Scientist: The target is a BRCT domain-containing protein from bacteria, and the binder is an antibody Fv. What chemical problem does this site pose?

Colleague: It is mixed ground. Acidic residues (Asp9, Asp12, Glu35, Glu85) sit among greasy ones (Leu6, Ile10, Leu14, Met81), with a basic Arg40 to one side and much loop backbone exposed. A binder has to match charges, cover grease and satisfy backbone polar groups all at once.

Scientist: Here are the sequences, with residues numbered sequentially along each chain.
Target: MKDSYLVSDIFDNLSFVFTGSLEKLKRNDAKNIVELNGGRVSSSVSKNTSFLVAGSSAGSKLKKAQELGVKVITEFDFLKMIENE
Starting antibody, heavy then light: VH: DVQLVESGGGLVQPGGSRKLSCAASGFTFDDHSMHWVRQAPEMGLEWVAYISSSGSYTYYGDTVKGRFTISRDNPKNTLFLQMTSLRSEDTAMYYCARIGNTPTTPITAFAYWGQGTSVTVSS VL: NIMLTQSPSSLAVSAGERVTMSCKSTQSLLYKFNNKNLLAWYQQKPGQSPKLLIYWASTRDSGVPDRFTGSGSGTDFTLTINSVQPEDLAVYYCHQKLSLSTFGGGTKLEIK

Computed backbone of the complex, before any changes:
């Protein structure tokens, strides 16, 4: 897993919230990847949240992100942020 | 105003040890990863080490791996570089650096540099 | 590891001339999520710390004169100074942060 993903500080000063079920990543692995690249993971959405990563069955966090203007991305988009190509 | 101020340099004998400090101000220190970059006299820039914002992840350039340890004290807004087994080729100006990322813009480049602290390894 | 090769290693020009210098990477620096090449250029004047000039290959940092232009993509990048000024005497470094951090060897610019 680690060898397939970027190791950089590309997420420096960025915060992520994950919601719903992820298809490819376990939640703890997604958190570790964010932190490995300098970012933070929170349990709740705020106006300071950089990205909400919405999986299947995303609930009230998705609506809150939309109301606050927080950028919403899919797990596929998140994987594109971290893939080593 | 972001400020980075290095200290702790000086003369040291081959095989010796030295710990550098970088005092940070003007930003929320524990929101940011930090780096050390060095420059030998009349030479180019060489990236030395990285530490994540929490301090949980570190990476090193090949030339210093196993000899240098990057660390941070987030409550004190201070970055460190512990150097051991020093060699003449470690003689350099040592800079701490921070990338220019904001919560909305991933600049991903060193926008902030200290003035540097000089380490000379000589008998 | 991503390696960067800069050329030429040094050059000398007269004030007012146009200068180009090259940075080549062993791997693409394109960050596909935002389509930005994670390549930066720094200026280091004698006795000073490096100063960020260009990030994302072609975006000037705040306060950088418009005579400095970054271009290129993927593996091949260029820094151009359209009309060199005496104060542009410096070493110029390219730098990647797609994976860890790597600097090029630098290009020294002298004014005749």
């Amino acid at each position: 897993m680690k060898d397939s993903y970027l190791v950089s500080d590309i997420f420096d000063n960025l915060s992520f919230v994950f919601t719903g079920s992820l298809e490819k990543l376990k939640r703890n692995d997604a958190k570790n990847i964010v932190e490995l690249n300098g970012g933070r993971v929170s349990s709740s959405v705020s106006k300071n949240t950089s990205f909400l990563v919405a999986g299947s069955s995303a609930g009230s966090k998705l609506k809150k992100a939309q109301e606050l203007g927080v950028k919403v991305i899919t797990e596929f988009d998140f994987l594109k942020m971290i893939e080593n190509e | 105003d972001v400020q980075l101020v290095e200290s702790g340099g000086g003369l040291v004998q081959p095989g010796g040890s030295r710990k550098l400090s970088c005092a940070a101000s003007g930003f929320t220190f524990d929101d940011h990863s930090m780096h050390w970059v060095r420059q030998a006299p009349e030479m180019g820039l060489e990236w030395v080490a990285y530490i994540s914002s929490s301090g949980s992840y570190t990476y090193y350039g090949d030339t210093v791996k196993g000899r240098f340890t990057i660390s941070r004290d987030n409550p004190k807004n201070t970055l460190f570089l512990q150097m051991t087994s020093l060699r003449s080729e470690d003689t350099a100006m040592y800079y701490c650096a921070r990338i220019g990322n904001t919560p909305t813009t991933p600049i991903t480049a060193f926008a902030y540099w200290g003035q540097g602290t000089s380490v000379t390894v000589s008998s | 590891n991503i390696m960067l090769t800069q050329s030429p290693s040094s050059l000398a020009v007269s004030a007012g001339e146009r200068v180009t210098m090259s940075c080549k990477s062993t791997q693409s620096l394109l960050y596909k999520f935002n389509n930005k090449n994670l390549l930066a250029w720094y200026q280091q004047k004698p006795g000073q710390s490096p100063k960020l000039l260009i990030y994302w290959a072609s975006t000037r940092d705040s306060g950088v004169p418009d005579r400095f232009t970054g271009s290129g993509s993927g593996t091949d990048f260029t820094l151009t100074i359209n009309s060199v000024q005496p104060e542009d005497l410096a070493v110029y470094y390219c730098h990647q942060k797609l994976s860890l951090s790597t600097f090029g060897g630098g290009t020294k610019l002298e004014i005749k």
How are effects judged?

Colleague: Nothing has been measured in a lab: the structures are computed, and each effect is called from how a structure prediction model scores the interface. The starting design is the first reference, and only a substitution set predicted to beat the reference replaces it.

Scientist: First round: light Tyr31Arg in CDR-L1 with light Leu98Ile in CDR-L3. How do they change binding?

Colleague: They are predicted to erode it badly, so the reference stays. In the reference, light Tyr31 rests against the target's Leu6, Ile10 and Met81, and its side chain hydrogen-bonds to the backbone of Met81. Light Leu98 covers Leu6. With both changed, the model settles on no reliable pose, so the new contacts can't be read. Arg lacks Tyr's pairing of greasy ring and polar hydroxyl, which may matter here, but the two substitutions can't be separated.

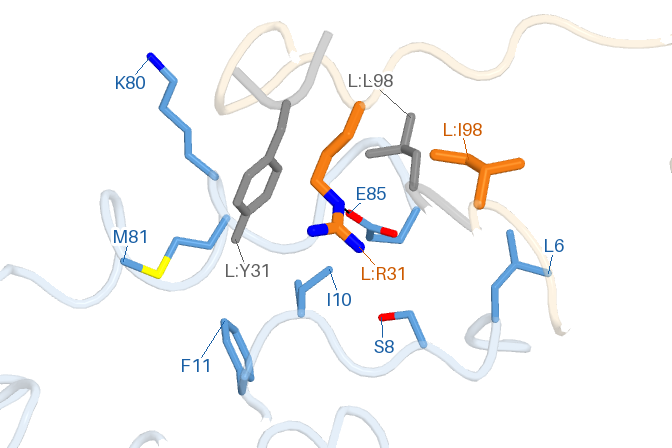
Light Tyr31Arg and Leu98Ile, old side chains in gray and new ones in orange, near target residues in blue including Leu6, Ile10 and Met81. Only one of the repeated predictions is pictured each time, with dashes for its possible hydrogen bonds; the text goes by what most predictions agree on, which may be fewer bonds.

Scientist: Next round: heavy Ser56Lys in CDR-H2, with Thr108Ile and Ala109Pro in CDR-H3. What happens to binding?

Colleague: It probably deteriorates, and the reference is unchanged. Lys56 gains a salt bridge with the target's Glu35, where Ser56 made no lasting contact. Ile108, though, loses the contact Thr108 had with Ile10, and position 109 touches nothing before or after. Heavy Asp31 also swaps a backbone hydrogen bond with Asn13 for one with Arg40. Perhaps the new charge pair doesn't repay what shifts in the heavy chain, but no single substitution can be blamed.

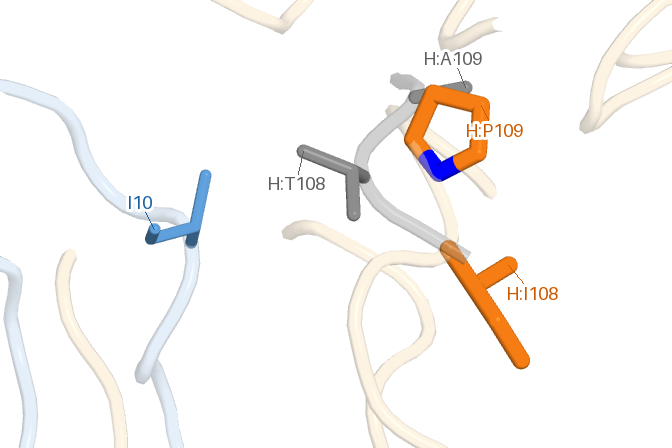
Heavy Thr108Ile and Ala109Pro beside the target's Ile10.

Scientist: Now CDR-L3: light Lys97Ile and Leu100Met. Do they weaken the interaction?

Colleague: Yes, the prediction is a weaker interaction, and the reference holds. Light Lys97 forms a salt bridge with the target's Asp9. Ile97 still rests against Asp9 and keeps the backbone hydrogen bond to Ser8, but it has no charge to offer. Met100 keeps its backbone pairing with Val7 and adds side-chain contact there. The lost charge pair is the likelier reason, though the round doesn't isolate it.

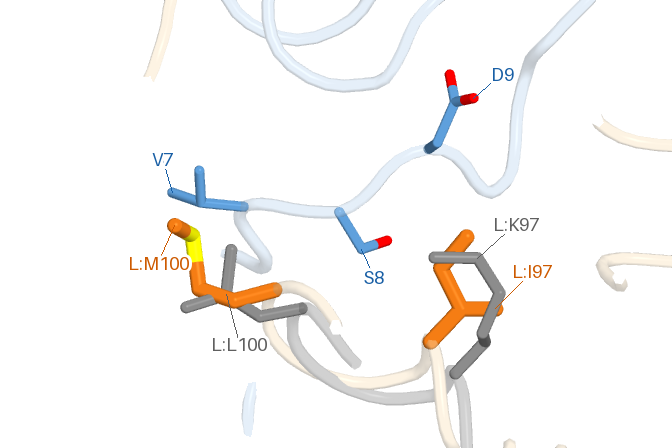
Light Lys97Ile and Leu100Met near the target's Val7, Ser8 and Asp9.

Scientist: What is the likely effect of heavy Tyr50Ser in CDR-H2, together with light Leu38His in CDR-L1 and light Leu100Arg in CDR-L3?

Colleague: Likely a loss in binding, so the reference stands. Heavy Tyr50 lies against the target's Asp9 and hydrogen-bonds through its side chain to the backbone of Leu36; Ser50 does neither. Arg100 gives up the backbone pairing with Val7 for marginal contact, and His38 loses a slight touch on Ile10. Ser is probably too small to fill Tyr50's place, but the light-chain changes may share the blame.

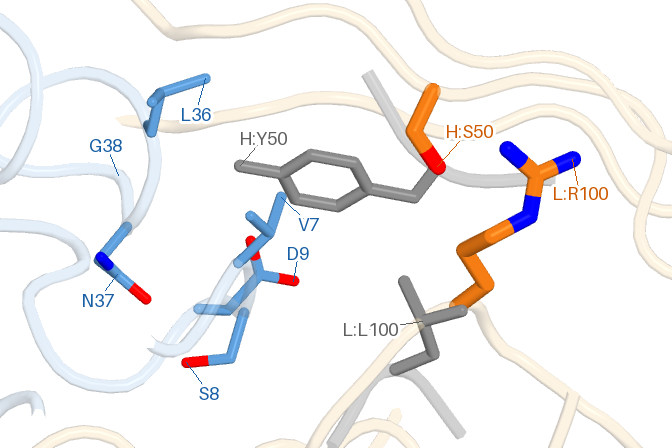
Heavy Tyr50Ser and light Leu100Arg, with target residues including Val7, Asp9 and Leu36.

Scientist: The next round is all heavy chain: His35Arg in CDR-H1, with Ile99Tyr and Thr108Trp in CDR-H3. Does it give a better or a worse binder?

Colleague: A worse one, by prediction, and the reference stays. That is surprising, because the local contacts look good. Arg35 forms a salt bridge with the target's Asp9, where His35 had a hydrogen bond. Tyr99 still covers Asp9 and Asp12, as Ile99 did, and Trp108 adds a hydrogen bond to the backbone of Ile10 while keeping Thr108's contact with that residue. Some CDR-H1 contacts with Asp9, Asp12 and Asn13 disappear, but the contact list doesn't really explain the result.

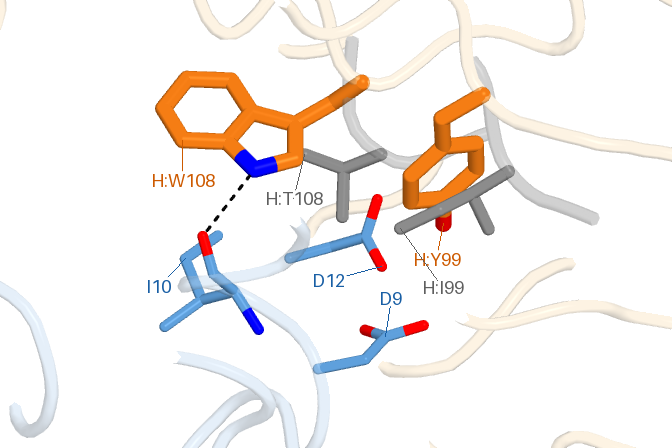
Heavy Ile99Tyr and Thr108Trp near the target's Asp9, Ile10 and Asp12.

Scientist: Back to the light chain: Tyr31Arg again, now with Phe33Pro in CDR-L1 and Leu100Gln in CDR-L3. Briefly, how does binding change?

Colleague: It is expected to erode severely; the reference remains. Tyr31 is lost from the greasy patch again, Phe33 had been resting on the target's Met81, and Leu100 had paired backbone to backbone with Val7. No trustworthy pose emerges, so there are no new contacts to compare. Removing two aromatic rings from neighboring spots in CDR-L1 is a plausible cause, with Gln100's share unknown.

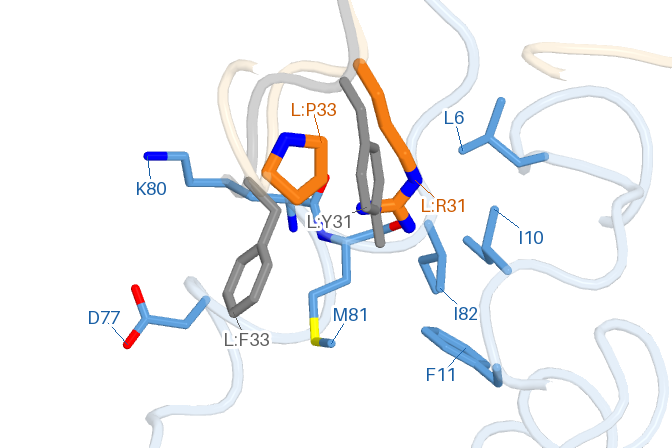
Light Tyr31Arg and Phe33Pro, laid onto the earlier design's pose, near target residues including Leu6, Ile10 and Met81.

Scientist: And if the binder carries heavy Tyr57Arg and Tyr59His in CDR-H2, plus light Leu38Val?

Colleague: Binding probably deteriorates, and by a large margin, so the reference is kept. Heavy Tyr57 covers the target's Glu35 and Leu36, and heavy Tyr59 covers Val7 and Leu36. Light Leu38 has only a slight contact with Ile10. The modelled pose is again unreliable. Arg57 might have been expected to pair with Glu35, but both replacements are more polar than Tyr, which may suit Leu36 poorly.

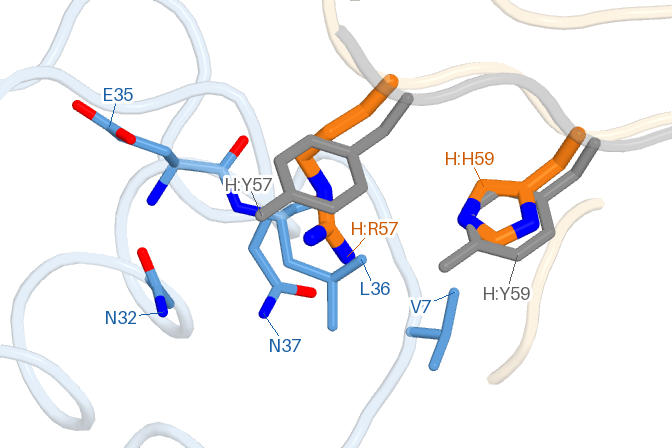
Heavy Tyr57Arg and Tyr59His, laid onto the earlier design's pose, near target residues including Val7, Glu35 and Leu36.

Scientist: Does heavy His32Tyr in CDR-H1, paired with light Phe33Ile, weaken the interaction?

Colleague: Yes, strongly, according to the prediction, and the reference doesn't move. Heavy His32 hydrogen-bonds to the target's Asp12 and rests against Asp12 and Asn13, while light Phe33 covers Met81. The variant has no dependable pose. Ile33 stays greasy but loses the aromatic ring, which may cost contact with Met81. Whether Tyr32 does harm too can't be told.

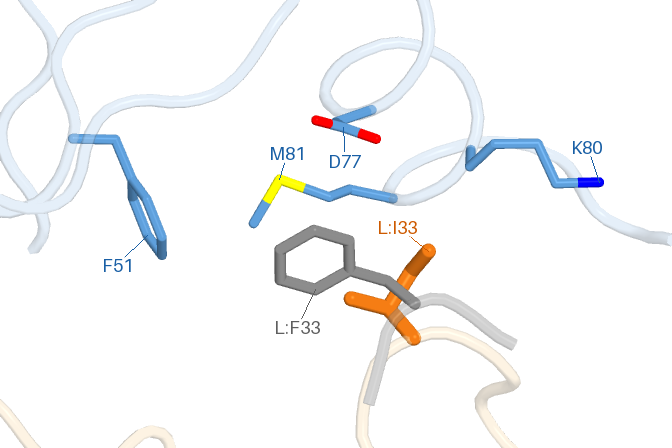
Light Phe33Ile near the target's Phe51, Asp77, Lys80 and Met81.

Scientist: What is the likely effect of light Tyr31Ile with light Lys97His?

Colleague: Likely a loss, so the reference stays in place. Ile31 keeps contact with the target's Met81 but drops Leu6, Ile10 and the hydrogen bond to Met81's backbone. His97 touches Ser8 and hydrogen-bonds to Asp9, yet the salt bridge is gone. CDR-L1 gains backbone hydrogen bonds to Glu83, Asn84 and Glu85, which evidently don't compensate in the prediction. A plausible reason is that Ile and a mostly neutral His replace Tyr's polar group and Lys's full charge.

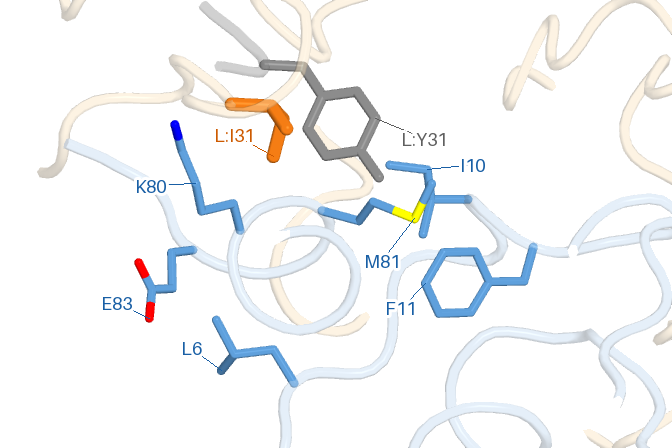
Light Tyr31Ile near target residues including Leu6, Ile10 and Met81.

Scientist: Could you judge whether heavy His32Phe with light Tyr31Met makes a better or a worse binder?

Colleague: A much worse one, as predicted; the reference is retained. His32's hydrogen bond to the target's Asp12 and Tyr31's to the backbone of Met81 are both at stake, and the model finds no pose worth reading. Met31 is greasy enough for Leu6 and Ile10, but it lacks Tyr's ring and hydroxyl, a likely handicap. How much Phe32 contributes stays open.

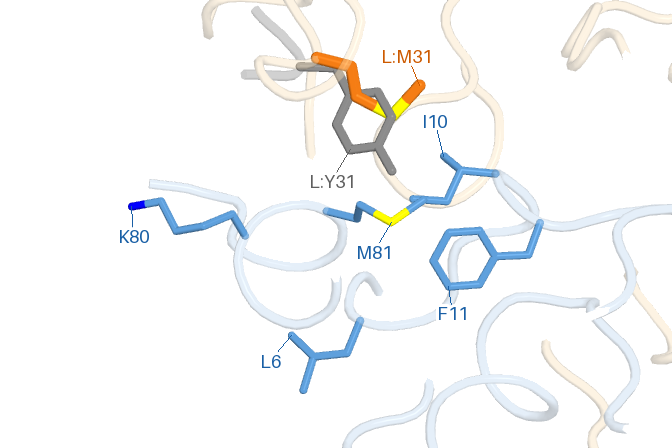
Light Tyr31Met near target residues including Leu6, Ile10 and Met81.

Scientist: How do heavy Ile99Leu in CDR-H3 and light Lys32Ser in CDR-L1 change binding?

Colleague: They are predicted to erode it heavily, leaving the reference as it was. Heavy Ile99 sits against the target's Asp9 and Asp12, and light Lys32 forms a salt bridge with Glu85. The pose is too uncertain to show what replaces them. Ser is short and uncharged, so it can't pair with Glu85, whereas Leu99 is a mild change. That makes Lys32 the more natural suspect, but not a proven one.

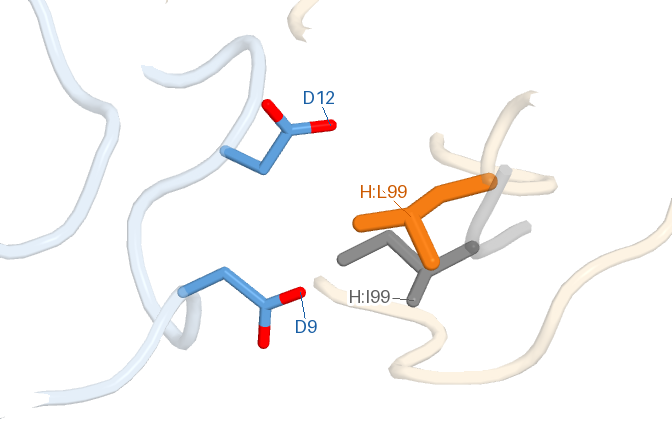
Heavy Ile99Leu near the target's Asp9 and Asp12.

Scientist: What happens when the binder carries heavy Ser53Trp in CDR-H2 and light Ser99Tyr in CDR-L3?

Colleague: Binding probably improves, and this design becomes the new reference. Ser53 only grazed the target's Gly38; Trp53 hydrogen-bonds to the backbone of Gly39 and rests against Arg40. Ser99 had marginal contact with Val7 and Ser8, while Tyr99 covers Leu6. Large aromatic side chains probably cover more of the target than two small Ser residues did, though the round doesn't divide the credit. Several CDR-H1 contacts drop out, much as in the rounds with Thr108Ile and Thr108Trp, so those losses alone needn't be decisive.

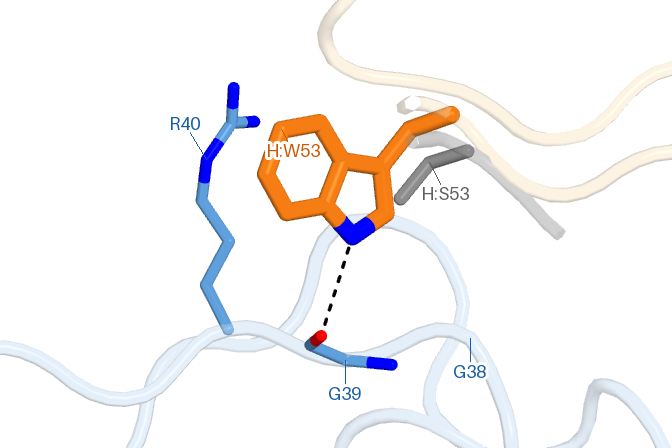
Heavy Ser53Trp near the target's Gly38, Gly39 and Arg40.

Scientist: On that new reference, does heavy Asp31Gln with light Tyr31Ile and Phe33Ile weaken the interaction?

Colleague: Yes, it is predicted to weaken, so the Trp53/Tyr99 design remains the reference. Heavy Asp31 forms a salt bridge with the target's Arg40; neutral Gln31 has only marginal contacts there. Light Ile31 reaches Leu6 but gives up Ile10, Met81 and the hydrogen bond to Met81's backbone. Ile33 loses Phe51 and Asp77, keeping Met81 and adding Lys80. Losing a charge pair and two aromatic rings together is a reasonable explanation, without a single culprit.

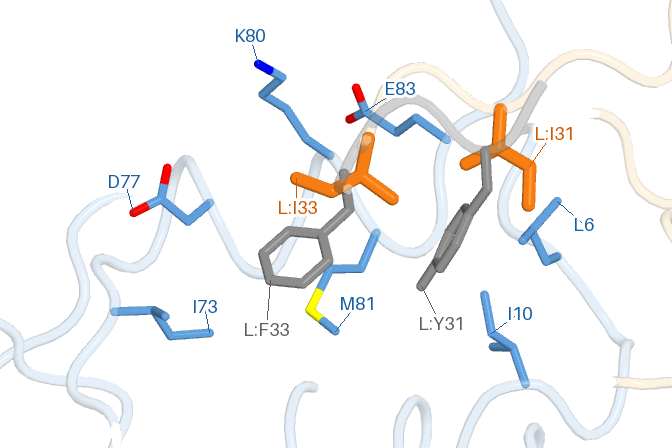
Light Tyr31Ile and Phe33Ile near target residues including Leu6, Ile10, Asp77 and Met81.

Scientist: What is the likely effect of heavy Ser52Thr in CDR-H2 and heavy Thr104Asp in CDR-H3?

Colleague: Likely a gain, and the pair is carried into the new reference. Ser52 had no lasting contact, whereas Thr52 rests against the target's Gly38, perhaps helped by its extra methyl group. Asp104 comes only marginally near Lys71. Heavy Tyr50 also picks up contact with Ser8 and a side-chain hydrogen bond to its backbone. The light Lys32 salt bridge with Glu85 is absent here, so the predicted gain doesn't depend on it.

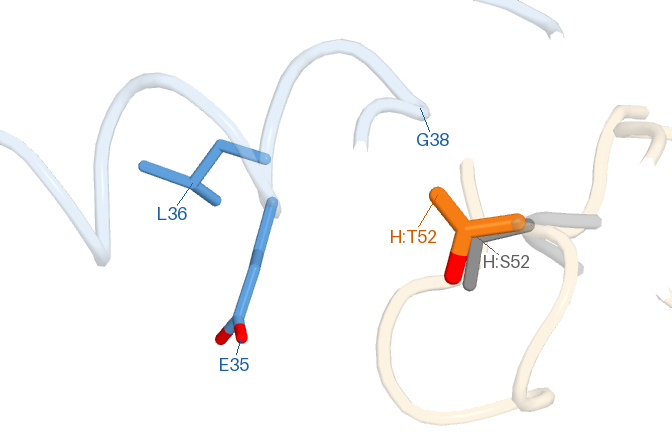
Heavy Ser52Thr near the target's Glu35, Leu36 and Gly38.

Scientist: Now heavy Tyr50Asp in CDR-H2, heavy Pro103Asn in CDR-H3 and light Tyr31Arg. Better binder or worse?

Colleague: Far worse, the prediction says, and the reference is unchanged. Asp50 places a negative charge close to the target's Asp9 and Asp12, so repulsion is a likely factor. Asn103 loses Pro103's contact with Asn13 and its backbone hydrogen bond to Ser50. Arg31 keeps only marginal contact with Ile10 and Leu14. The whole pose shifts, so the damage can't be assigned to one position.

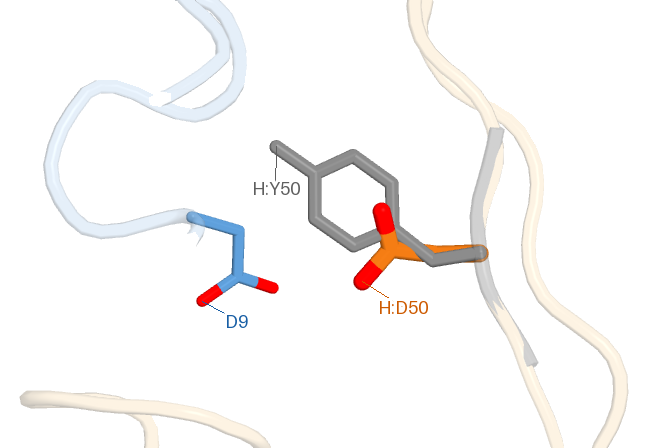
Heavy Tyr50Asp near the target's Asp9, with the old binder laid onto the new pose.

Scientist: Briefly, how do heavy Ser56Lys in CDR-H2 and heavy Pro106Met and Ala111His in CDR-H3 change binding?

Colleague: They are predicted to boost it, and all three join the reference. Lys56 again forms a salt bridge with the target's Glu35. Pro106 had only slight contact with Ile10 and Leu14; Met106 lies against Ile10, Phe11, Leu14 and Met81. A long, greasy side chain among greasy neighbors is a sensible reason for the gain. His111 makes no lasting contact. Because Lys56 made the same salt bridge in an earlier losing round, that bond alone doesn't guarantee improvement.

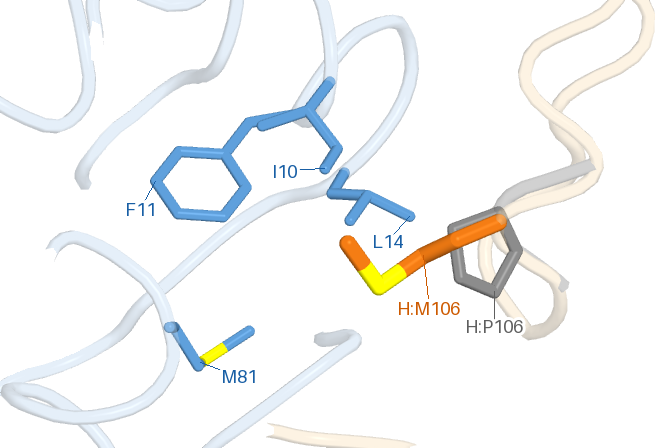
Heavy Pro106Met near the target's Ile10, Phe11, Leu14 and Met81.

Scientist: And what happens with heavy Thr102Asp in CDR-H3 and light Asp61Ala in CDR-L2?

Colleague: Binding probably deteriorates, and the reference stays. Thr102 made slight contact with the target's Asn13 and Leu14; Asp102 keeps only the touch on Leu14. Light position 61 has no lasting contact either way. Nearby, heavy Pro103 loses Asn13 and its backbone hydrogen bond to Ser50, and light Leu98 loses its backbone hydrogen bond to Ser8. A charged Asp may suit the spot beside Leu14 poorly, but the contacts give only a partial explanation.

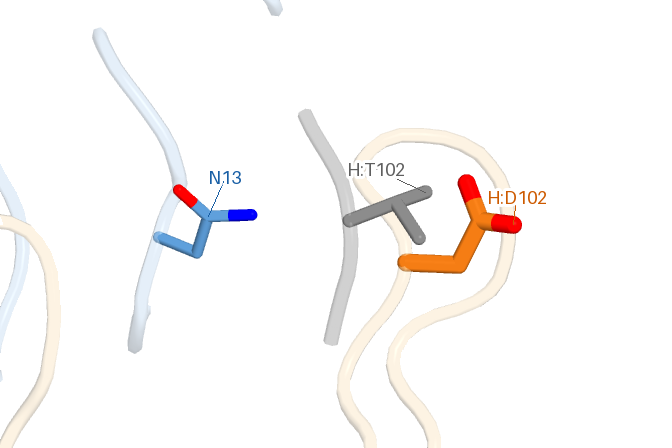
Heavy Thr102Asp near the target's Asn13.

Scientist: Which design finishes on top?

Colleague: The one with heavy Ser52Thr, Ser53Trp, Ser56Lys, Thr104Asp, Pro106Met and Ala111His, plus light Ser99Tyr. It is predicted to be far better than the start, with a confidently modelled interface, though whether it really binds is unknown.
Final antibody, heavy then light: VH: DVQLVESGGGLVQPGGSRKLSCAASGFTFDDHSMHWVRQAPEMGLEWVAYITWSGKYTYYGDTVKGRFTISRDNPKNTLFLQMTSLRSEDTAMYYCARIGNTPDTMITAFHYWGQGTSVTVSS VL: NIMLTQSPSSLAVSAGERVTMSCKSTQSLLYKFNNKNLLAWYQQKPGQSPKLLIYWASTRDSGVPDRFTGSGSGTDFTLTINSVQPEDLAVYYCHQKLYLSTFGGGTKLEIK

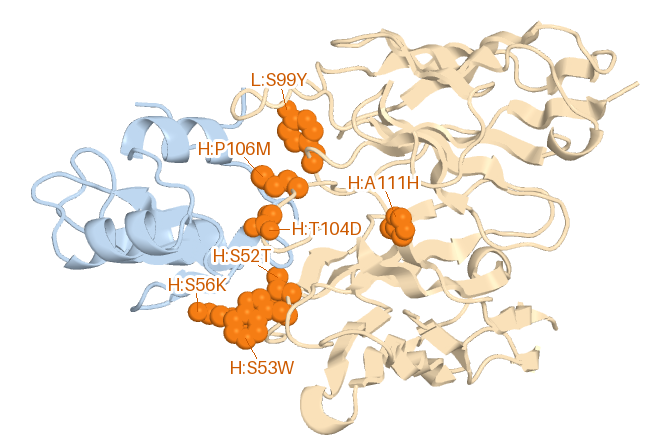
The whole final complex, target in pale blue and binder in pale orange, with side chains that differ from the start as orange spheres.

Scientist: So what does this target want from a binder?

Colleague: Every round changed at least two positions, so these are leanings in the predictions, not proofs.

They favor aromatic side chains at light Tyr31 and Phe33, over the target's Ile10 and Met81. Arg, Ile and Met at 31, and Pro and Ile at 33, appear only in losing rounds. Heavy Tyr50, Tyr57 and Tyr59 look worth keeping around Ser8, Asp9 and Leu36.

They also favor matched charges: light Lys97 facing Asp9, and heavy Asp31 facing Arg40. Light Lys32 can pair with Glu85, though one improved design lacks that bond. Heavy Lys56 can reach Glu35, but its record is mixed.

The gains come with larger side chains where contact had been thin: heavy Trp53 by Gly39 and Arg40, light Tyr99 on Leu6, heavy Met106 in the greasy patch, and, more modestly in size, heavy Thr52 by Gly38. Bulk isn't a general remedy, since heavy Thr108Trp sits in a losing round.

What to avoid is an acid at heavy 50, close to Asp9 and Asp12, and Arg in place of light Tyr31. Be wary, too, of judging a substitution by one attractive new bond: heavy His35Arg gained a salt bridge, yet its round was still predicted to lose.